Scientist: The target is phosphoribosyl-AMP cyclohydrolase from Archaeoglobus fulgidus, and the binder is a nanobody, numbered sequentially rather than by an antibody scheme.

Target: MELQFDEKGLIPVITQDVKTKEVLMLAYANEEAIKLTLKTGFAHYWSRSRKKLWKKGETSGNVQRVVEIRYDCDCDALLYLVEQKGNACHTGNYSCFYRRLEGDEVRC

Starting nanobody: QLQLVESGGGLVQAGGSMRLSCAASGSLGINPVGWHRQAPGKQRELVAAITIYDTYYDDSVKGRFTISRDNTKNTVYLQMNSLKVEDTAVYYCARLRGLYAPANYWGQGTQVTVSS

Predicted complex (target, then binder):
Amino acid sequence: MELQFDEKGLIPVITQDVKTKEVLMLAYANEEAIKLTLKTGFAHYWSRSRKKLWKKGETSGNVQRVVEIRYDCDCDALLYLVEQKGNACHTGNYSCFYRRLEGDEVRC
Amino acid sequence: QLQLVESGGGLVQAGGSMRLSCAASGSLGINPVGWHRQAPGKQRELVAAITIYDTYYDDSVKGRFTISRDNTKNTVYLQMNSLKVEDTAVYYCARLRGLYAPANYWGQGTQVTVSS
Repeated sequence: MELQFDEKGLIPVITQDVKTKEVLMLAYANEEAIKLTLKTGFAHYWSRSRKKLWKKGETSGNVQRVVEIRYDCDCDALLYLVEQKGNACHTGNYSCFYRRLEGDEVRC
Repeated sequence: QLQLVESGGGLVQAGGSMRLSCAASGSLGINPVGWHRQAPGKQRELVAAITIYDTYYDDSVKGRFTISRDNTKNTVYLQMNSLKVEDTAVYYCARLRGLYAPANYWGQGTQVTVSS
């Protein structure tokens, strides 16, 4: 089995609460981030804006302990099932997907 | 629910070979999978582990044991060569949270007995 990275060497990762199944965030990983995740059992990602590897929660303590890693049928996306310490979103929400699209308005 | 079933254990003469199998009845995903062993009166110890990128072997088995994975059969193998009496143990298959992290699913174990 071989993971399919995009042209920038990245694969999207959906991160979900292992117990509640709440979708917590969507981020990206390169191969190094996945290797660190597989070695440590803590989620690591690649920041597209900062162009660097990061361990989720390294500074805040809001780490994501990986329980299970799944891949989709085309091997081009990952699902991290995690035990989330604290809040996943830097805005102080448990999930980054806490706002609803209401009609045509966007409230960012 | 993930179930892990070990097979292939038994009695073997020192210097012999044996292959253990770990069949999964659910998705293994890309989590690491490991073989642990527990000798009488000792703690369970990691012997070998495999990810999609890396393998790990305990120093006591390097060069003698080989871990492999067949994704089409959803099965992980442990090939054990040049077996020693000290390899006598119950061998457990496990799904790990990471190579350096605890297991979160265990099989029931298969006995390996190496006679002199």

What does the site look like?

Colleague: Every structure and binding outcome here is computed, with no experiment behind it. The site spans the target's N-terminus, a helix carrying L38 and K39, and a strand from R65 to Y71. The nanobody's CDR1 hydrogen-bonds to the strand, CDR2 leans on the helix, and CDR3 reaches both. Each variant is built on the reference, meaning the best design so far.

Scientist: How should Y53M+R95N rank against the starting design?

Colleague: Far below it in predicted binding. The binder's Y53 lies along target E31, I34, K35 and L38, while its R95 forms a salt bridge with target E68. Removing both ring and charge plausibly weakens both contacts, but the variant has no reliable pose to confirm that.

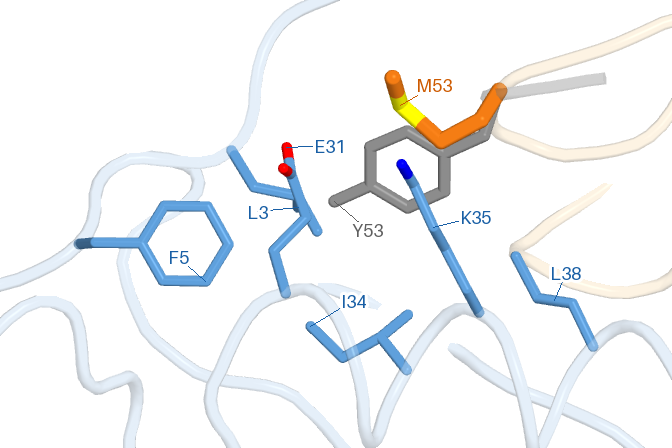
Y53M is overlaid on the reference pose, with the old side chain gray, the new one orange, and target residues including I34 and L38 blue. Each close-up shows one of several predicted models, with close polar atoms joined by dashes; the text follows the consensus of the predictions, so the two can differ.

Scientist: Is I52T+R95K worth synthesizing for tighter binding?

Colleague: No, it is predicted to bind far worse. Lysine keeps the salt bridge to target E68. The binder's I52, however, nestles against target M1, L3 and L38, whereas threonine only grazes M1 and L38. A smaller, polar residue probably suits that greasy patch poorly, though either swap could contribute.

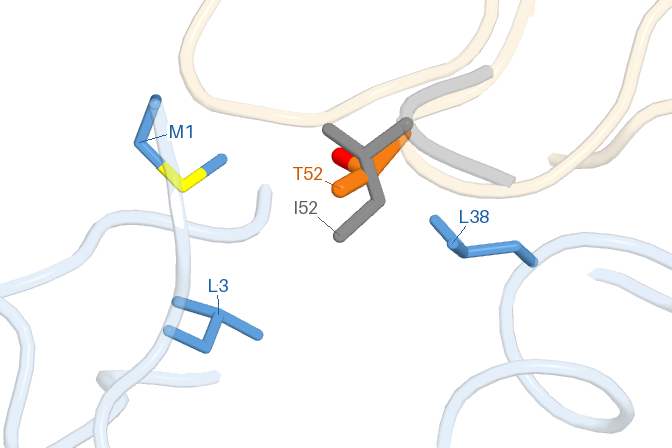
I52T is shown beside target M1, L3 and L38.

Scientist: Does G29S+G98E cost us any binding?

Colleague: Yes, the predicted loss is large. The binder's G29 skims target I69 and Y71, and its G98 skims the helix end, from L38 to G41. Glutamate may not fit where glycine does, but the variant cannot be placed confidently, so that is a guess.

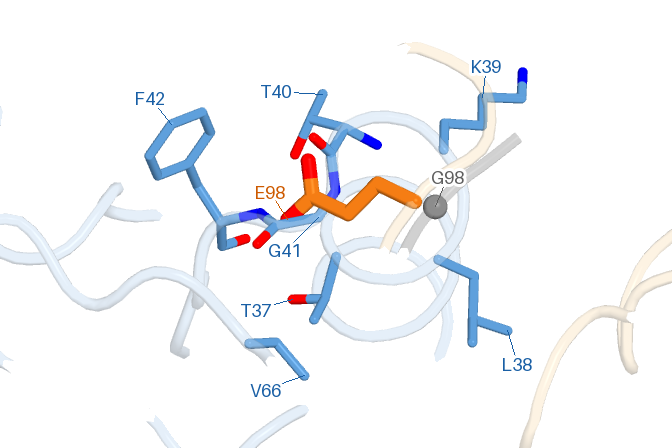
G98E is overlaid on the reference pose near target L38, K39, T40 and G41.

Scientist: Where does Y53F+R95I rank?

Colleague: About level with the reference in the predictions, so it isn't kept. Phenylalanine covers the same helix residues as tyrosine, suggesting the hydroxyl is dispensable. Isoleucine gives up the salt bridge to target E68, while the binder's R97 gains contact with target V67. That bridge appears inessential in this combination.

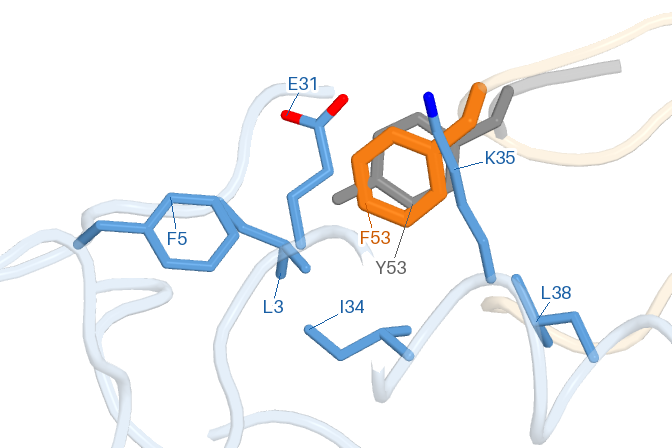
Y53F is shown with target E31, I34, K35 and L38.

Scientist: Would T51M+N104V be worth making?

Colleague: No, expect weaker binding. Methionine touches target L38 as threonine does, but valine cannot reproduce the hydrogen bond from the binder's N104 to the backbone of target V67. The binder's I30 and N31 also lose hydrogen bonds to that strand, which may explain the decline.

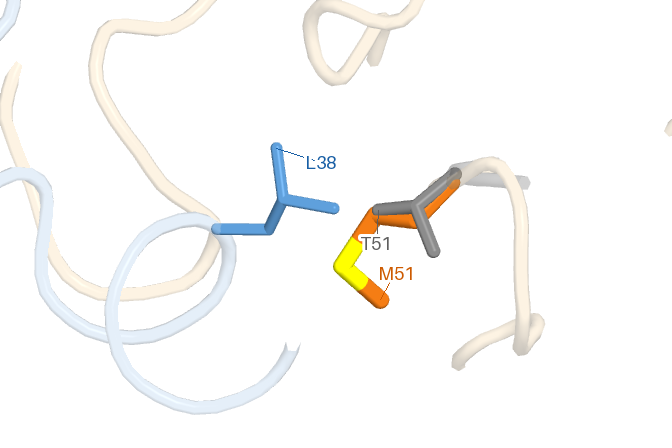
T51M is shown next to target L38.

Scientist: Do we lose anything with N31H+Y100L?

Colleague: Yes, predicted binding falls. The binder's N31 hydrogen-bonds to the backbone of target V67 and I69; histidine keeps only the I69 bond, and neighboring I30 loses its own backbone bond. Leucine preserves tyrosine's contacts with target K39, so I suspect the CDR1 change, although it isn't isolated.

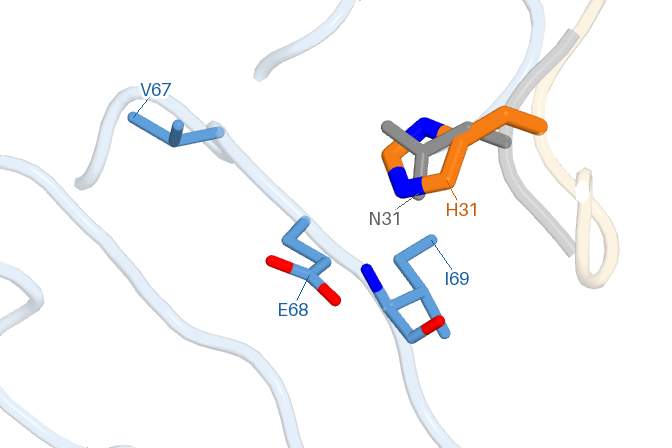
N31H is shown alongside target V67, E68 and I69.

Scientist: How does N31W+Y100D compare with the reference?

Colleague: It is predicted to fall far below. Tryptophan puts a bulky ring where a small amide bonds to the target strand, and aspartate removes the ring beside target K39. Crowding at the strand is plausible, but there is no trustworthy pose to inspect.

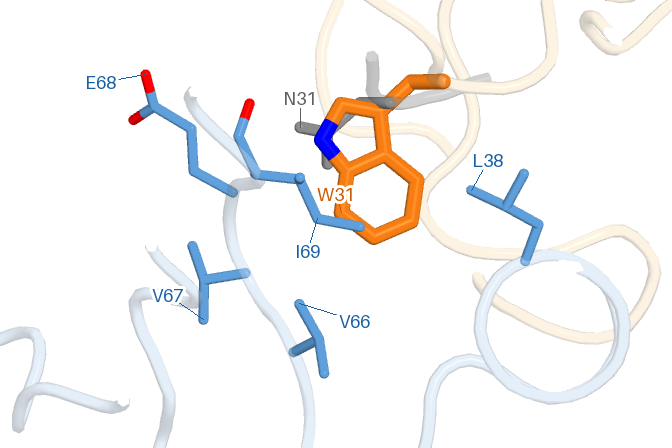
N31W is shown with target L38, V67, E68 and I69.

Scientist: Is R95F+G98Q a candidate for synthesis?

Colleague: No, its computed binding is much weaker. Phenylalanine touches target E68 without pairing with its charge. Glutamine presses against target T40 and G41, while the binder's L99 loses its backbone hydrogen bonds to target L38 and K39. A side chain in place of glycine may push CDR3 off the helix end.

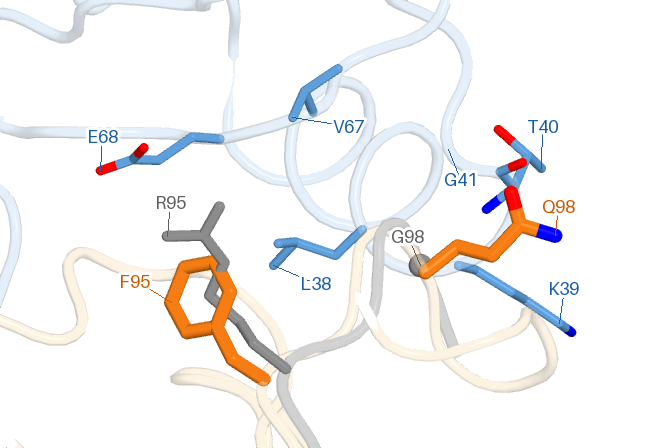
G98Q and R95F are shown with target K39, T40, G41 and E68.

Scientist: Is there a binding penalty for G29P+L99M?

Colleague: No, binding is predicted to hold about steady, and the reference stays. Methionine retains leucine's bonds to target L38 and K39, which run through the backbone. Proline loses glycine's faint contact with the strand. Elsewhere, the salt bridge from the binder's R97 to target E83 disappears without an evident net cost.

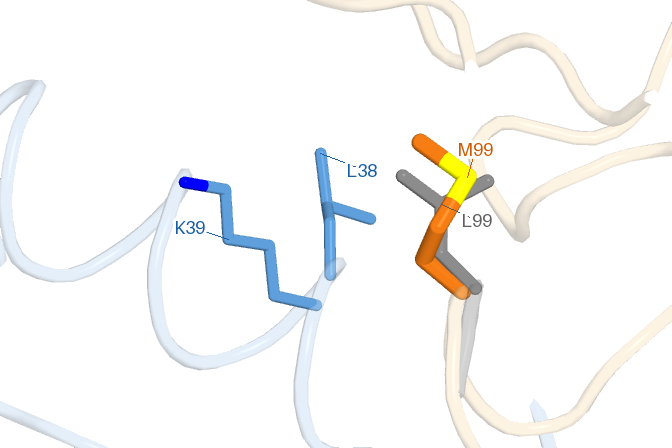
L99M is shown beside target L38 and K39.

Scientist: Where would you place P32I+Y100D?

Colleague: Below the reference in modelled binding. Isoleucine still meets target L38, and aspartate keeps the backbone bond to target K39 while adding a salt bridge. However, the binder's I30 and N31 lose hydrogen bonds to the strand. Proline's rigidity may help shape CDR1, and the new charge pair apparently cannot compensate.

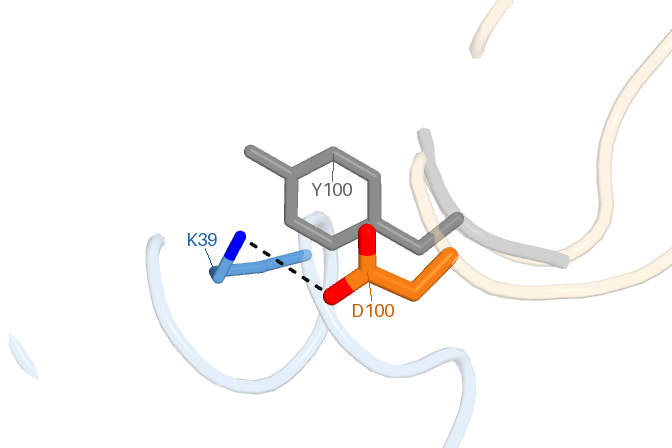
Y100D is shown with target K39.

Scientist: Should I synthesize G29F+R97L for tighter binding?

Colleague: Yes, it is predicted to bind better and becomes the reference. Phenylalanine reaches target M1, L3 and Y71, where glycine offers little. Leucine trades arginine's salt bridge to target E83 for contact with target R65 and V67, and removes a positive charge near R65. The binder's S27 also gains a hydrogen bond to target Y71. Added nonpolar contact and reduced repulsion could both help; neither swap gets sole credit.

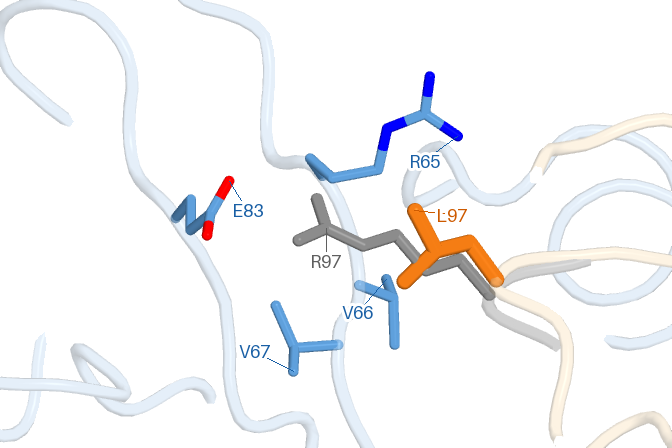
R97L is shown among target R65, V66, V67 and E83.

Scientist: With those swaps carried forward, does Y53K+Y100E cost anything?

Colleague: Yes, a great deal of predicted binding. Lysine forms a salt bridge with target E31, and glutamate with target K39. But the binder's Y53 ring no longer covers target I34 and L38. Exposed charge pairs compete with water and probably cannot replace that hydrophobic contact.

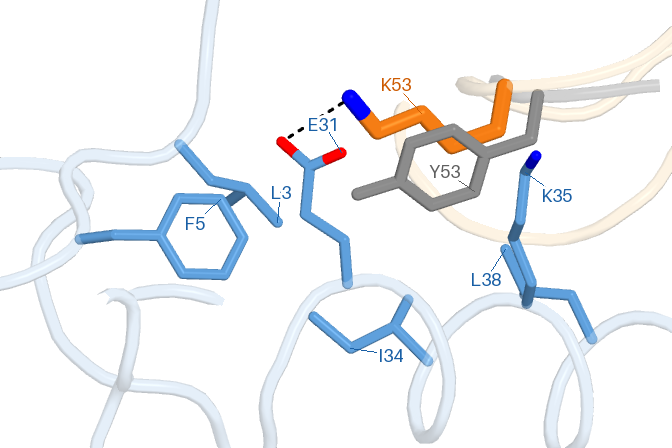
Y53K is shown against target E31, I34, K35 and L38.

Scientist: How should N31F+Y53F rank?

Colleague: Far below the reference, by prediction. The binder's F31 touches target V67 and E68 but lacks asparagine's hydrogen bond to the I69 backbone. Its F53 still covers the helix, though without the bond this reference's tyrosine makes to target E31. Since Y53F appears in an earlier neutral pair, N31F is the likelier cause.

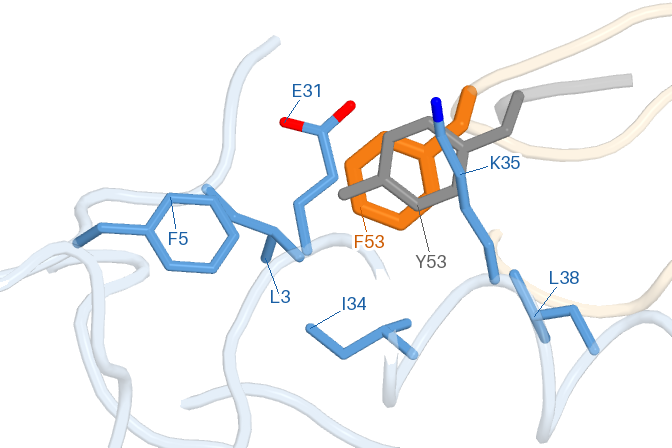
Y53F is shown near target E31, I34, K35 and L38.

Scientist: Is D54Y+N104S worth making?

Colleague: No, expect far weaker binding. Tyrosine keeps aspartate's contact with target K39 and adds a hydrogen bond to its backbone. The shorter serine loses asparagine's bond to target V67, and CDR1 sheds contacts with target L3, L38 and Y71. Those losses may outweigh the gain.

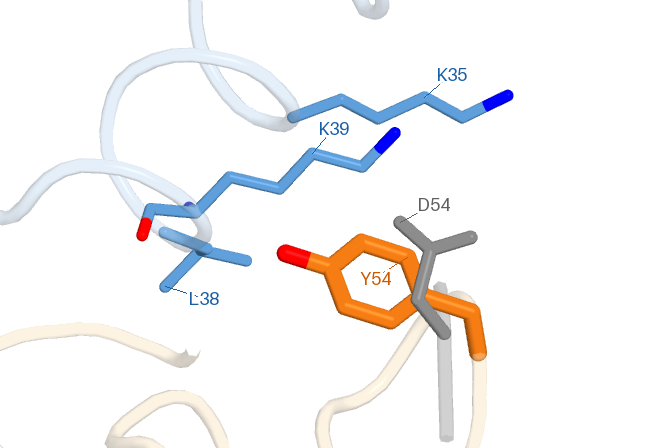
D54Y is shown with target K35, L38 and K39.

Scientist: Does L97I+L99Y sacrifice any binding?

Colleague: Yes, the computed drop is large. Isoleucine keeps target V67 but lets go of R65, and tyrosine keeps the backbone bond to target K39 but loses the one to L38. Earlier branching in one side chain and extra bulk in the other may change how CDR3 sits.

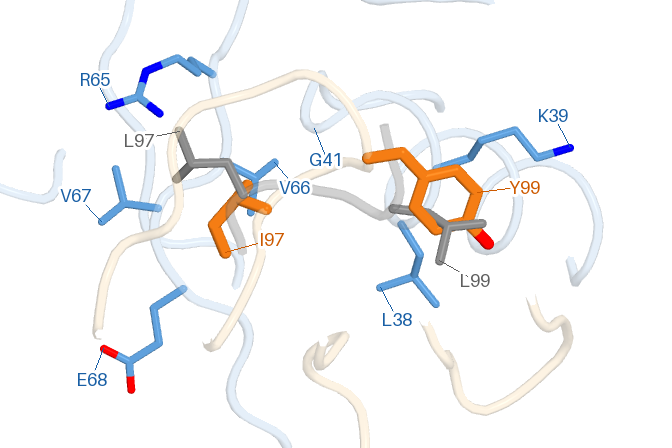
L97I and L99Y are shown with target L38, K39, R65 and V67.

Scientist: Where does L97W+N104W stand?

Colleague: Far below the reference in predicted binding. The binder's W97 keeps leucine's contacts and adds target V66, but its W104 only brushes target V67, losing the hydrogen bond. That loss, or difficulty accommodating two large rings, could be responsible.

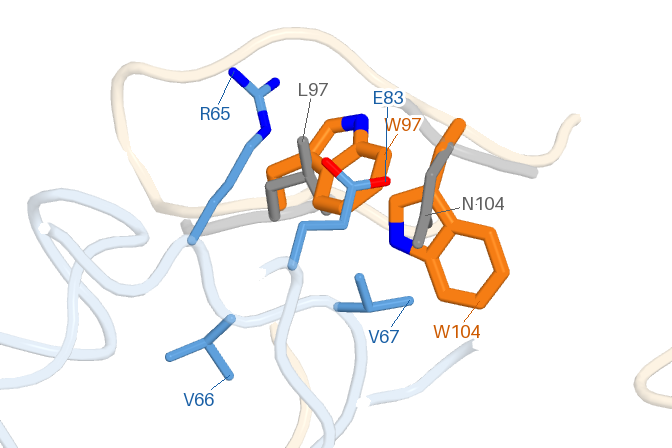
L97W and N104W are shown near target R65, V66, V67 and E83.

Scientist: Does F29V+L97F merit synthesis?

Colleague: Yes, it is expected to bind better and becomes the reference. Valine retains target M1 but gives up L3 and Y71, while the new phenylalanine meets target R65 and V67 just as leucine does. The binder's N31 gains contact with target E68. A flat ring may lie well against arginine, but the contacts don't clearly explain the gain or separate the swaps.

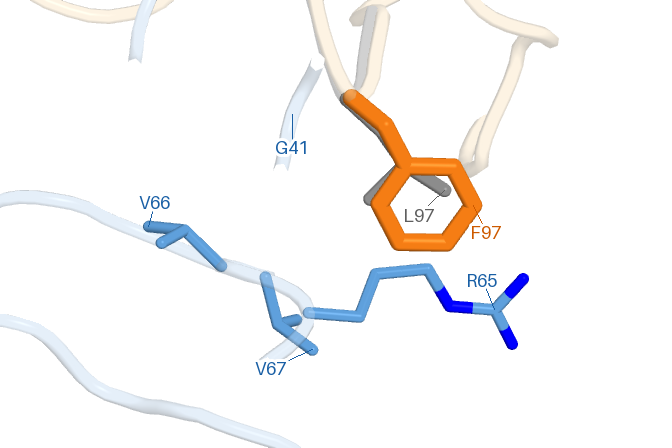
L97F is shown with target G41, R65, V66 and V67.

Scientist: Which design is best overall?

Colleague: The one carrying G29V+R97F relative to the start. It has better predicted binding than the starting design and a confidently modelled interface.

Final nanobody: QLQLVESGGGLVQAGGSMRLSCAASGSLVINPVGWHRQAPGKQRELVAAITIYDTYYDDSVKGRFTISRDNTKNTVYLQMNSLKVEDTAVYYCARLFGLYAPANYWGQGTQVTVSS

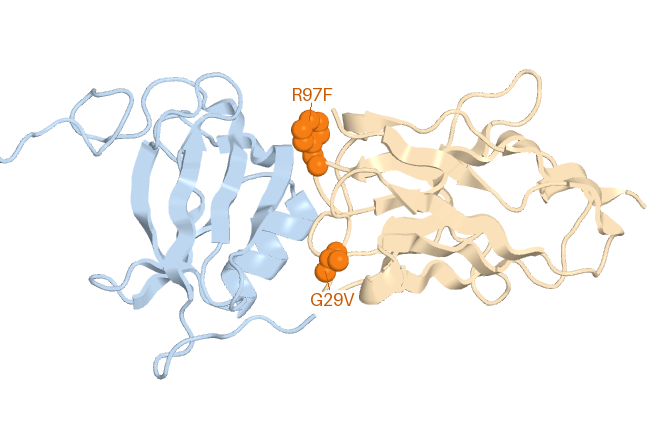
The final complex shows the target in pale blue and the binder in pale orange, with the G29V and R97F side chains as orange spheres.

Scientist: So what does this target want from a binder?

Colleague: The predictions favor nonpolar contact around a set of hydrogen bonds to the target's backbone, though paired swaps make each position's role an inference. On the binder, they favor valine or phenylalanine at 29 near target M1, together with phenylalanine or leucine at 97 against target R65 and V67. The binder's I30, P32, I52 and an aromatic ring at 53 cover the hydrophobic surface around target L3, I34, L38 and I69.

They also favor keeping the binder's N31 for bonding to the strand, and G98 beside the backbone bonds from 99 and 100 to the helix end. Every variant replacing the binder's N104 fares worse, although in the final model it is R95 that bonds to target V67. Avoid bulk at binder positions 31 and 98, polar replacements at 52, and trading the ring at 53 for a salt bridge.